User: A methionine on one of the target's helices lies right beneath the binder's sheet. What are these two proteins?

Model: The target is a Chloroflexota protein containing a peptidase M1 membrane alanine aminopeptidase domain, and the binder is a 69-residue minibinder. Every structure and binding effect here is computed, and none is measured.

User: The target sequence is: MTYDLYGPDTGQYGAPVAVMLESVMAHEVAHQWFYNLVGNDQIEQPWLDESLAQFATWQYYADRYGLGAANGFKASLDARWARVENADIKVGQPVSAYTAKEYSAIAYGRGALFFFALRDQMGQEKFDTFMQDYSRQYAWDIATTDGLKSLAEKDCGCDLTKLFSEWIYAK

The starting binder is: MEELTKEELKDIMNNDPDKFSKLVAEIILKMDIDLIQLFFSVEGNYAVLTLLVMEGGKRRIKVYKIKLK

In silico complex, binder last:
Amino acid sequence: MTYDLYGPDTGQYGAPVAVMLESVMAHEVAHQWFYNLVGNDQIEQPWLDESLAQFATWQYYADRYGLGAANGFKASLDARWARVENADIKVGQPVSAYTAKEYSAIAYGRGALFFFALRDQMGQEKFDTFMQDYSRQYAWDIATTDGLKSLAEKDCGCDLTKLFSEWIYAK
Amino acid sequence: MEELTKEELKDIMNNDPDKFSKLVAEIILKMDIDLIQLFFSVEGNYAVLTLLVMEGGKRRIKVYKIKLK
Repeated sequence: MTYDLYGPDTGQYGAPVAVMLESVMAHEVAHQWFYNLVGNDQIEQPWLDESLAQFATWQYYADRYGLGAANGFKASLDARWARVENADIKVGQPVSAYTAKEYSAIAYGRGALFFFALRDQMGQEKFDTFMQDYSRQYAWDIATTDGLKSLAEKDCGCDLTKLFSEWIYAK
Repeated sequence: MEELTKEELKDIMNNDPDKFSKLVAEIILKMDIDLIQLFFSVEGNYAVLTLLVMEGGKRRIKVYKIKLK
């Protein structure tokens, strides 16, 4: 196996580096959307914007560059959680509950992966409705973990208690 | 990864996301890096990982190539 290491490269690998720079900007835009339009308590419930910004970045890759690129980004989320050996550390905790390493792995990794699990349980159509309703309901307002759960349950007509207990709530 | 042909890798990355994720994660974990984002592509007969990493308080872009079977 041969690894070639490059610093920033605008010439030789311009297309992949340009895509990376574009995705960083897309992530920043998504972060402004979920932080500025849909507020949250970034200290007590940081996952509500951090995890959603990561999921939105996955969607950006899927829409712009196709499923292969999106799956690569999803692999980076899996790798984040794997850095803490896939520890069962709940996503819905305040910043103070995590070490810096855990925060990176959980809020940026596991929390984003939760939205794939949520979509699988709700189904694509109801999940898309929920994401729209979440943005509308909490536009210019403060979302909470309990509020997100209740809205998702309303939109799917299903009980998500087990899913949130498994991923989000520390008890 | 290097034991896969280009065609096998493309099939996995498009059609088996869980398997693909495991392959990529195994590579990333060996690198001992503070990974921020990843863009994966297939260029010629290489798997190319374009990484945004944090190193010494700075964001850096690194490119790794893995020759395919």

One candidate combines E2P and K65E. The binder's loop residue E2 has no lasting contact, while K65, on strand 3, grazes the target's T2, Y3, D4 and Y6. Would the pair be worth keeping for binding?

Model: Not especially; predicted binding barely changes. P2 stays clear of the target, E65 hydrogen-bonds to its Y13, and binder R60 gains a salt bridge to its D4. The starting design remains the incumbent, the best so far.

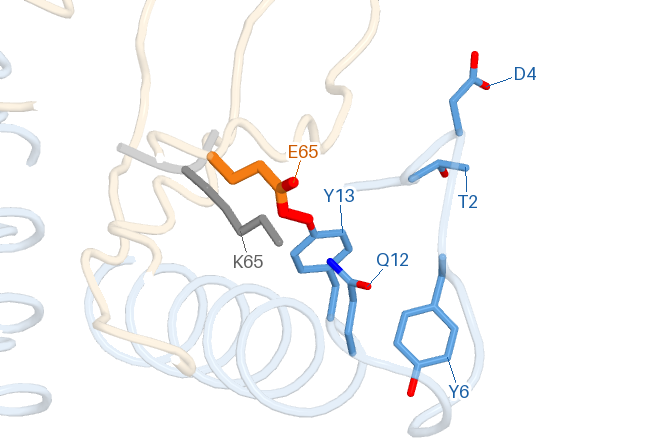
K65E near target T2, D4, Y6, Q12 and Y13, with the old side chain gray, the new one orange and target residues blue. The close-ups each come from a single predicted structure, whose polar contacts are dashed; the description keeps to bonds found in a majority of the models.

User: The binder's V24, on helix 2, rests against target A75. In which direction does V24T push binding?

Model: Nowhere; the prediction stays put. Threonine still meets A75, probably because it shares valine's branched shape.

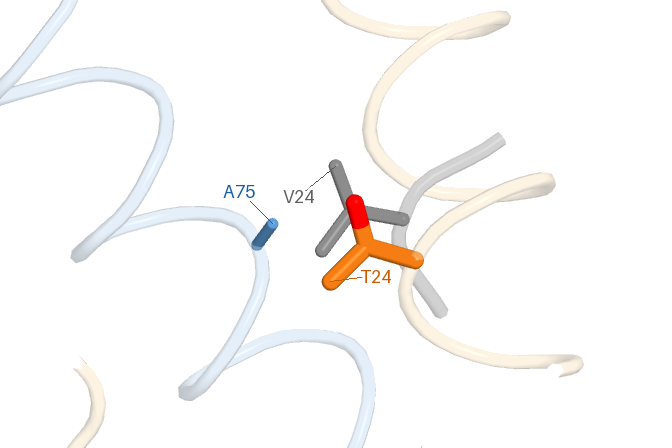
V24T beside target A75.

User: K10, on binder helix 1, has no steady target partner. How does K10I alter the interaction?

Model: The modelled interaction is essentially unaltered. Isoleucine finds no partner either.

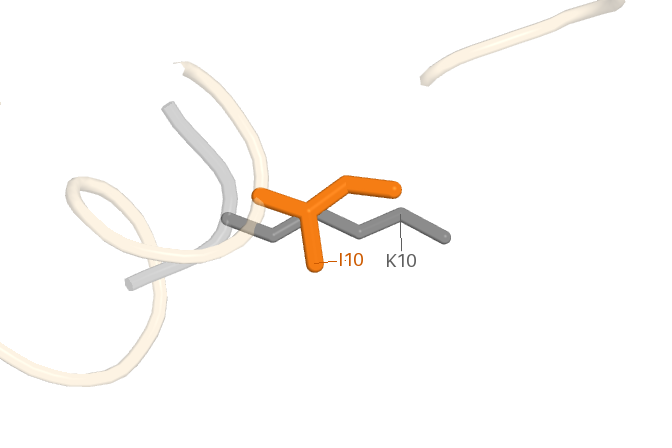
K10I, with no target residue close enough to draw.

User: D18, on binder helix 2, also lacks a lasting contact. Is D18S worth keeping?

Model: No, predicted binding declines, and the binder cannot be placed reliably. Direct contacts don't explain this, though aspartate may stabilize the helix or complement the target's nearby K74.

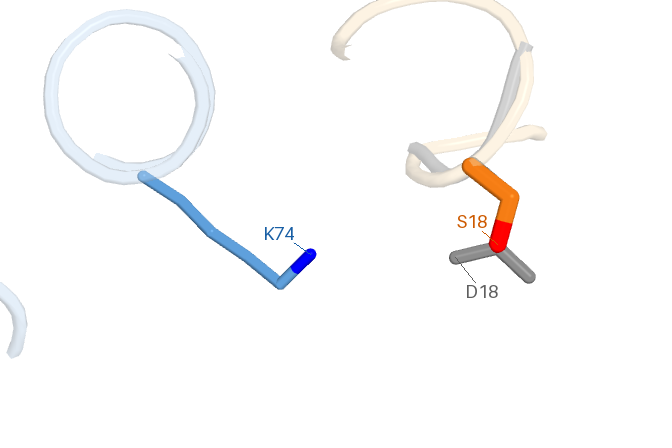
D18S near target K74.

User: On binder strand 1, I36 makes a backbone hydrogen bond to target R80, and E43 brushes target P16. Which way do I36N and E43D together push binding?

Model: Neither way, in the model. D43 loses touch with P16, while N36 keeps the R80 bond, presumably because a backbone bond needs no particular side chain.

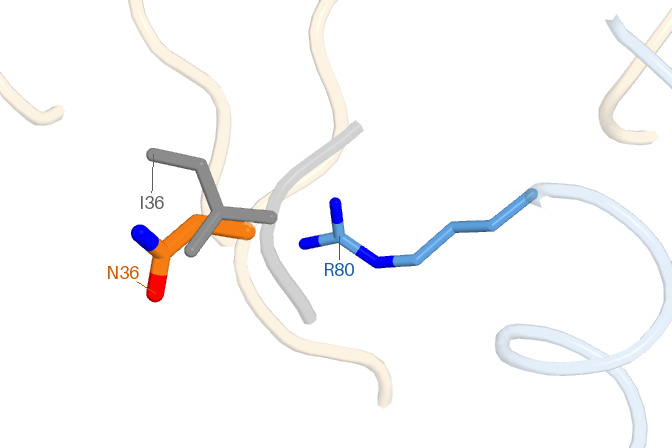
I36N beside target R80.

User: Back to the binder's K65, which skims the target's N-terminal segment. What does K65R do to the interaction?

Model: It leaves the predicted interaction about the same. Arginine lies against target Y13. Both charges have now been accommodated here, suggesting that charge matters little.

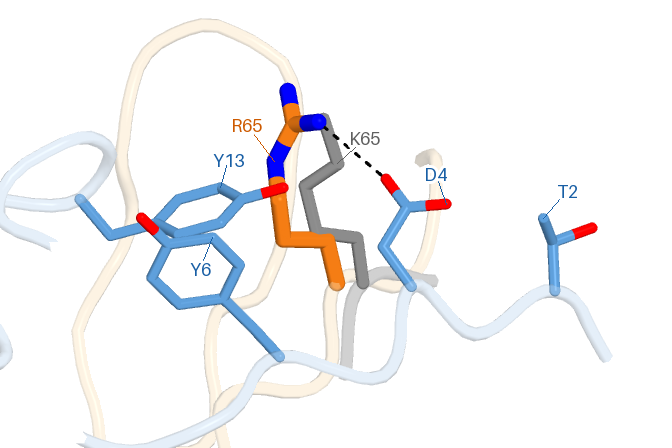
K65R near target T2, D4, Y6 and Y13.

User: The binder's I61, on strand 3, contacts target V17, M20 and L21. Would I61M be worth adopting?

Model: Not especially; computed binding hardly moves. Methionine keeps V17 and M20 and trades L21 for L5, so it probably covers this hydrophobic patch about equally well.

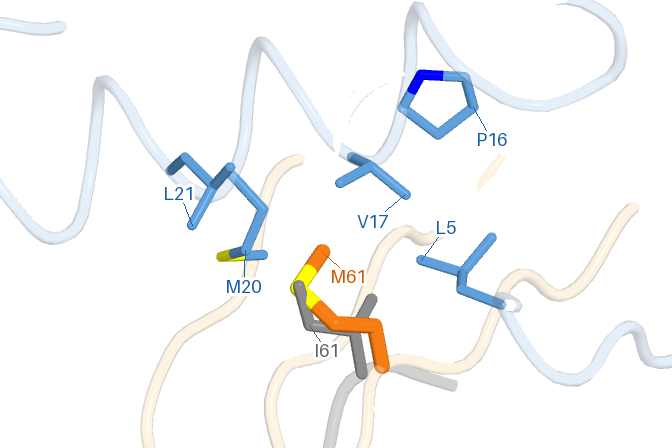
I61M among target L5, P16, V17, M20 and L21.

User: Y64, on the same binder strand, leans on target Y3. Where does Y64V send binding?

Model: It stays level in the prediction. Valine loses the contact, which suggests that the tyrosine pairing contributes little.

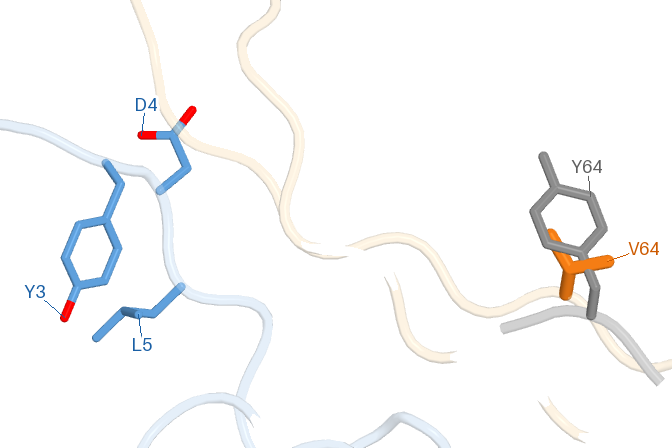
Y64V near target Y3, D4 and L5.

User: The binder's F39, on strand 1, nestles among target P16, V19, Y61 and A69. How does F39M alter the interaction?

Model: The predicted interaction is diminished, and no dependable bound arrangement emerges. A flexible methionine probably fills this hydrophobic pocket less well than a broad, rigid ring.

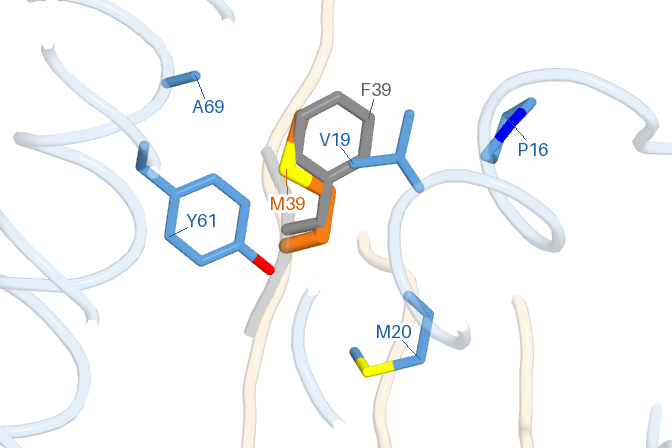
F39M among target P16, V19, M20, Y61 and A69.

User: K62, on binder strand 3, holds no steady contact. Is K62N worth keeping?

Model: Not particularly; expected binding is much the same. Asparagine touches target T2, with no evident benefit.

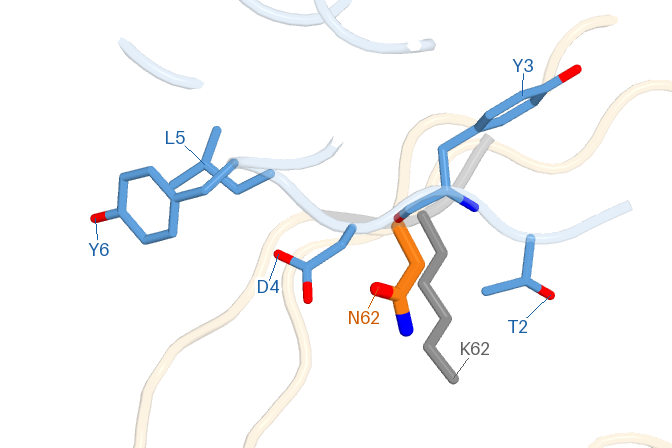
K62N near target T2, Y3, D4, L5 and Y6.

User: Q37, on binder strand 1, lies against target M20 and F73 and hydrogen-bonds to its S23. In which direction does Q37D push binding?

Model: Upward, by prediction, and this candidate becomes the incumbent. Aspartate keeps those partners and adds a hydrogen bond to target Y61, while binder L38, F39 and E43 gain contacts with target G72, Y65 and P16, respectively. The short carboxylate seems well placed to accept bonds from both the serine and tyrosine hydroxyls.

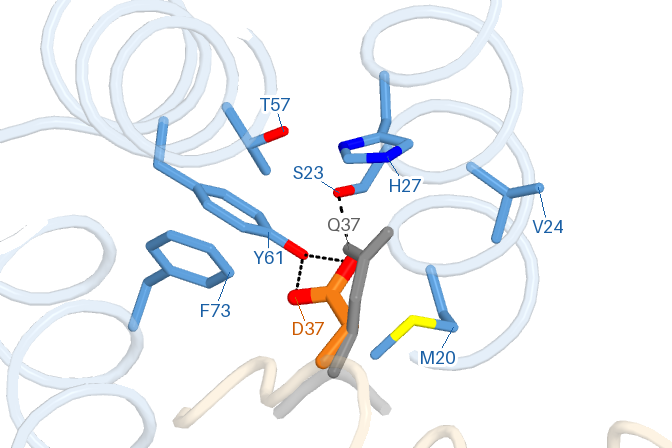
Q37D among target M20, S23, V24, H27, T57, Y61 and F73.

User: Further along that binder strand, F40 only grazes target A69 and G72. How does F40M affect the interaction?

Model: It is greatly diminished in the model, with no trustworthy placement. Such light contacts don't explain the loss; the residue may also influence how the binder's own parts fit together.

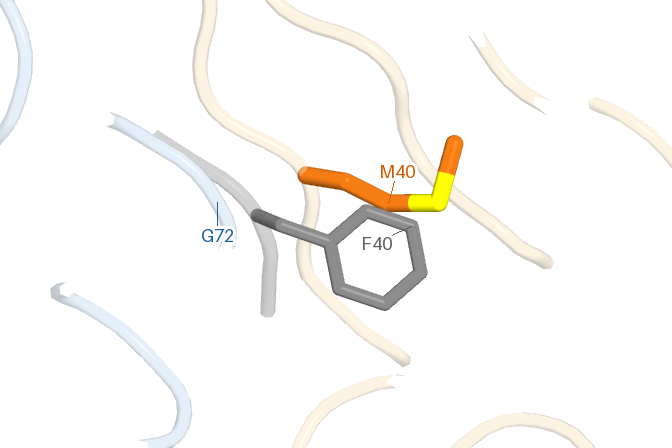
F40M near target G72.

User: In the incumbent, binder F39 touches target P16, V19, Y61, Y65 and A69. Would F39G be worth keeping?

Model: No, predicted binding falls steeply, and the pose becomes uncertain. Glycine would empty the pocket and may loosen the strand. Together with F39M, this suggests that the site needs the ring's bulk and shape.

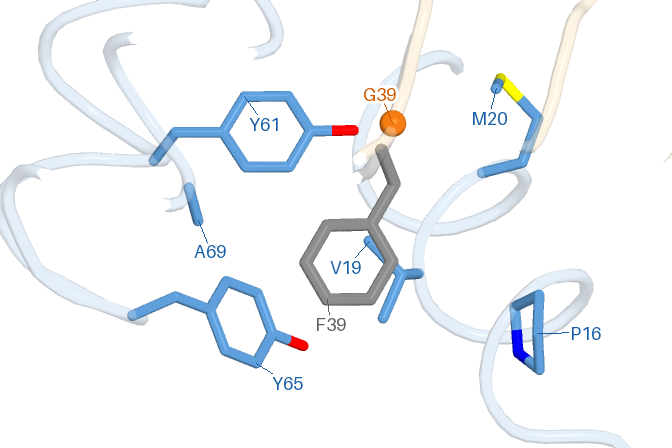
F39G among target P16, V19, M20, Y61, Y65 and A69.

User: L29, on binder helix 2, sits against target A82 and R83. Which way does L29H move binding?

Model: Downward, in the prediction. Histidine holds neither contact, and binder D37 loses its bond to target Y61. A polar ring probably suits alanine and the arginine's hydrocarbon stem less well than leucine does.

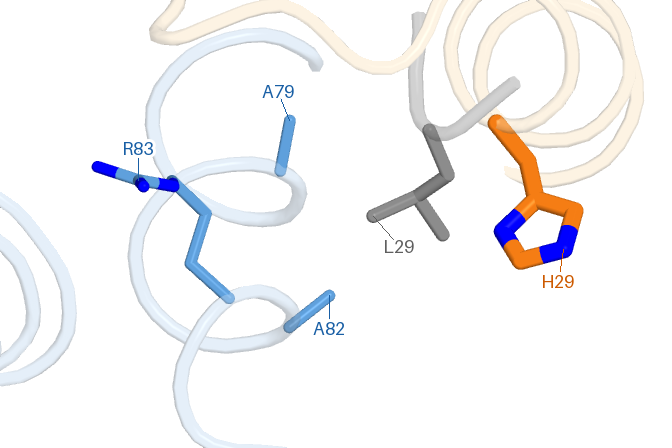
L29H near target A79, A82 and R83.

User: A25, on the same binder helix, makes only glancing contact with target A75 in the incumbent. How does A25T alter the interaction?

Model: The predicted interaction is greatly enhanced, so A25T joins Q37D in the incumbent. Threonine reaches target A79, and binder R60 gains a salt bridge to target D4. The slightly larger side chain plausibly fills a gap over this alanine-rich surface.

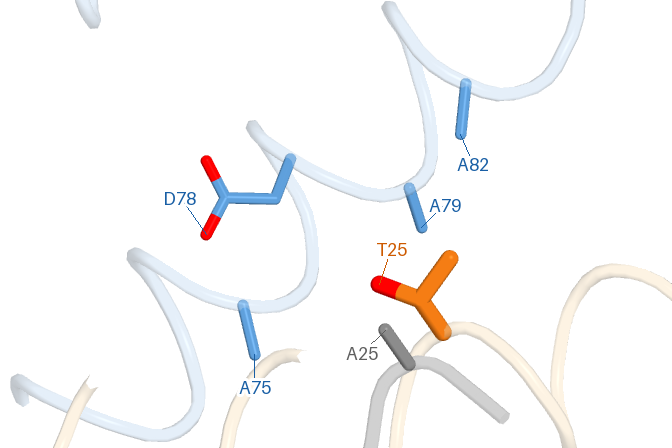
A25T facing target A75, D78, A79 and A82.

User: The binder's F20, also on helix 2, covers target N71 and G72. Is F20N worth adopting?

Model: No, computed binding declines sharply. Asparagine hydrogen-bonds to the backbone of N71, but binder D34 loses its links to target R83 and S104, and binder L35 leaves target S76. Removing the ring from this design may shift how the binder sits.

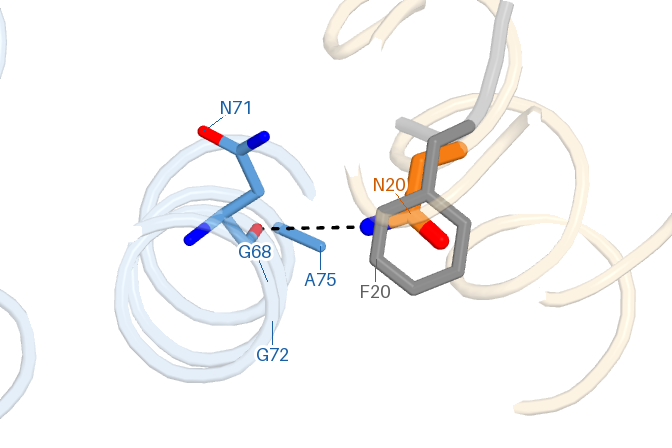
F20N near target G68, N71, G72 and A75.

User: The binder's Y64 has no steady contact in the incumbent. In which direction does Y64K push binding?

Model: Nowhere much, by prediction. Lysine makes no lasting contact either, consistent with a tolerant position.

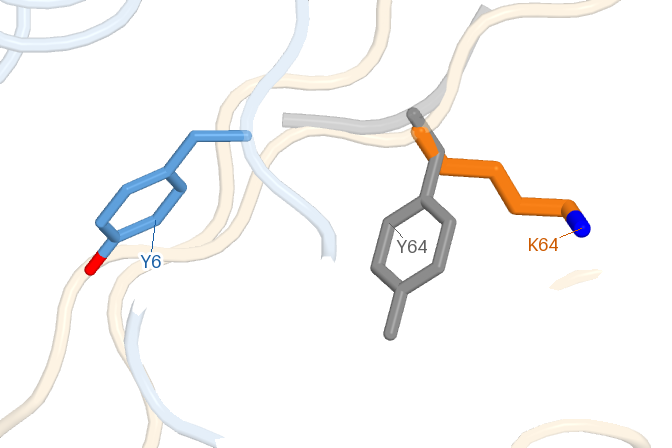
Y64K near target Y6.

User: Another candidate pairs F20N with F40Q. Binder F20 covers target N71 and G72, and F40 just brushes G72. How does the pair alter the interaction?

Model: The modelled interaction is enhanced, and both substitutions enter the incumbent. N20 only skims target N71, G72 and A75, while Q40 settles against G72. Binder P17 and S21 gain contacts with target N71 and D78, respectively.

F20N alone is strongly unfavorable in the predictions, and F40Q is never tried alone, so the credit belongs to the pair. Both positions face G72, and replacing both rings may let the binder's helix and strand settle together in a way that neither F20N nor F40M alone allows.

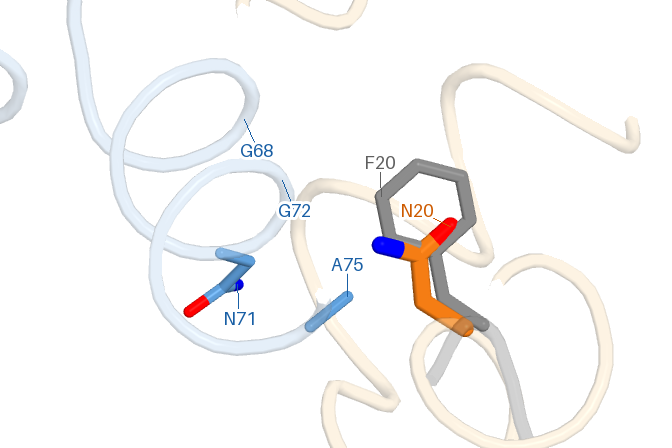
F20N, from the paired candidate, near target G68, N71, G72 and A75.

User: T50, on binder strand 2, contacts target P16 and M20. Would T50I be worth keeping?

Model: No, predicted binding drops sharply, and no reliable pose is found. Although the patch is hydrophobic, isoleucine may be too large for the space, or the threonine hydroxyl may matter.

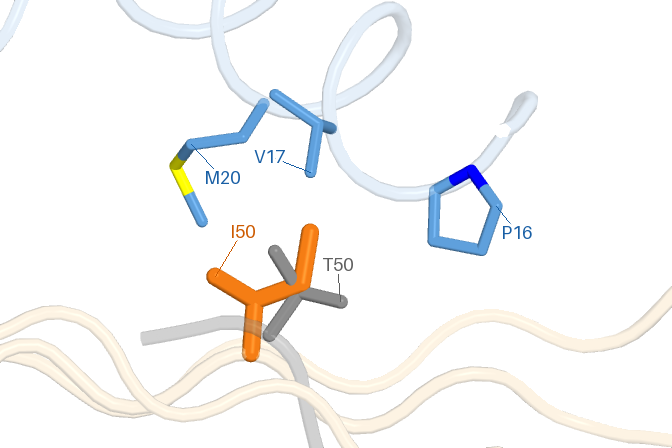
T50I overlaid on the incumbent's pose, near target P16, V17 and M20.

User: Which design is best overall, and what does this target want?

Model: The best carries F20N, A25T, Q37D and F40Q. It is predicted to bind far better than the starting design, with a confidently modelled interface.

Its sequence is: MEELTKEELKDIMNNDPDKNSKLVTEIILKMDIDLIDLFQSVEGNYAVLTLLVMEGGKRRIKVYKIKLK

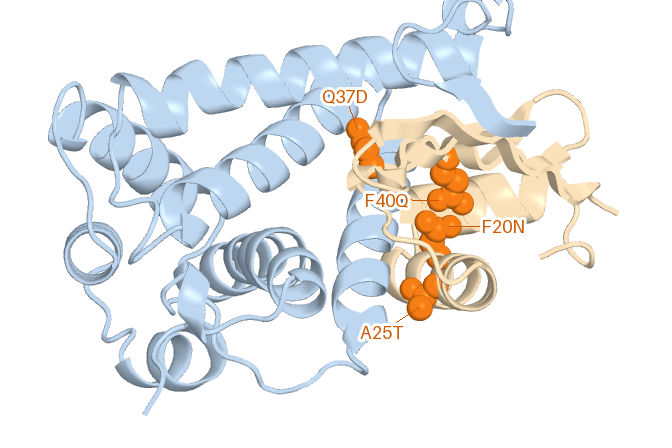
The final complex, with the target pale blue, the binder pale orange and side chains that differ from the start as orange spheres.

Model: The predictions favor close-fitting side chains on the binder's sheet. Position 39 wants phenylalanine in the pocket formed by target P16, V19, Y61 and A69. Position 37 wants aspartate, bonding to target S23 and Y61. Over target M20, they favor threonine at 50 and accept isoleucine or methionine at 61.

On binder helix 2, they favor threonine at 25 against target A79, leucine at 29 against target A82 and R83, and retaining aspartate at 18. Near target G72, they favor asparagine at 20 and glutamine at 40 together. The final model also has backbone bonds to target R80 and R83, and salt bridges from binder D32 and D34 to R83, though these aspartates go untested.

Binder positions 10, 62, 64 and 65 tolerate the substitutions tried. The changes to avoid, on these predictions, are removing the ring at 39, isoleucine at 50, histidine at 29, serine at 18, and either F20N or F40M on its own.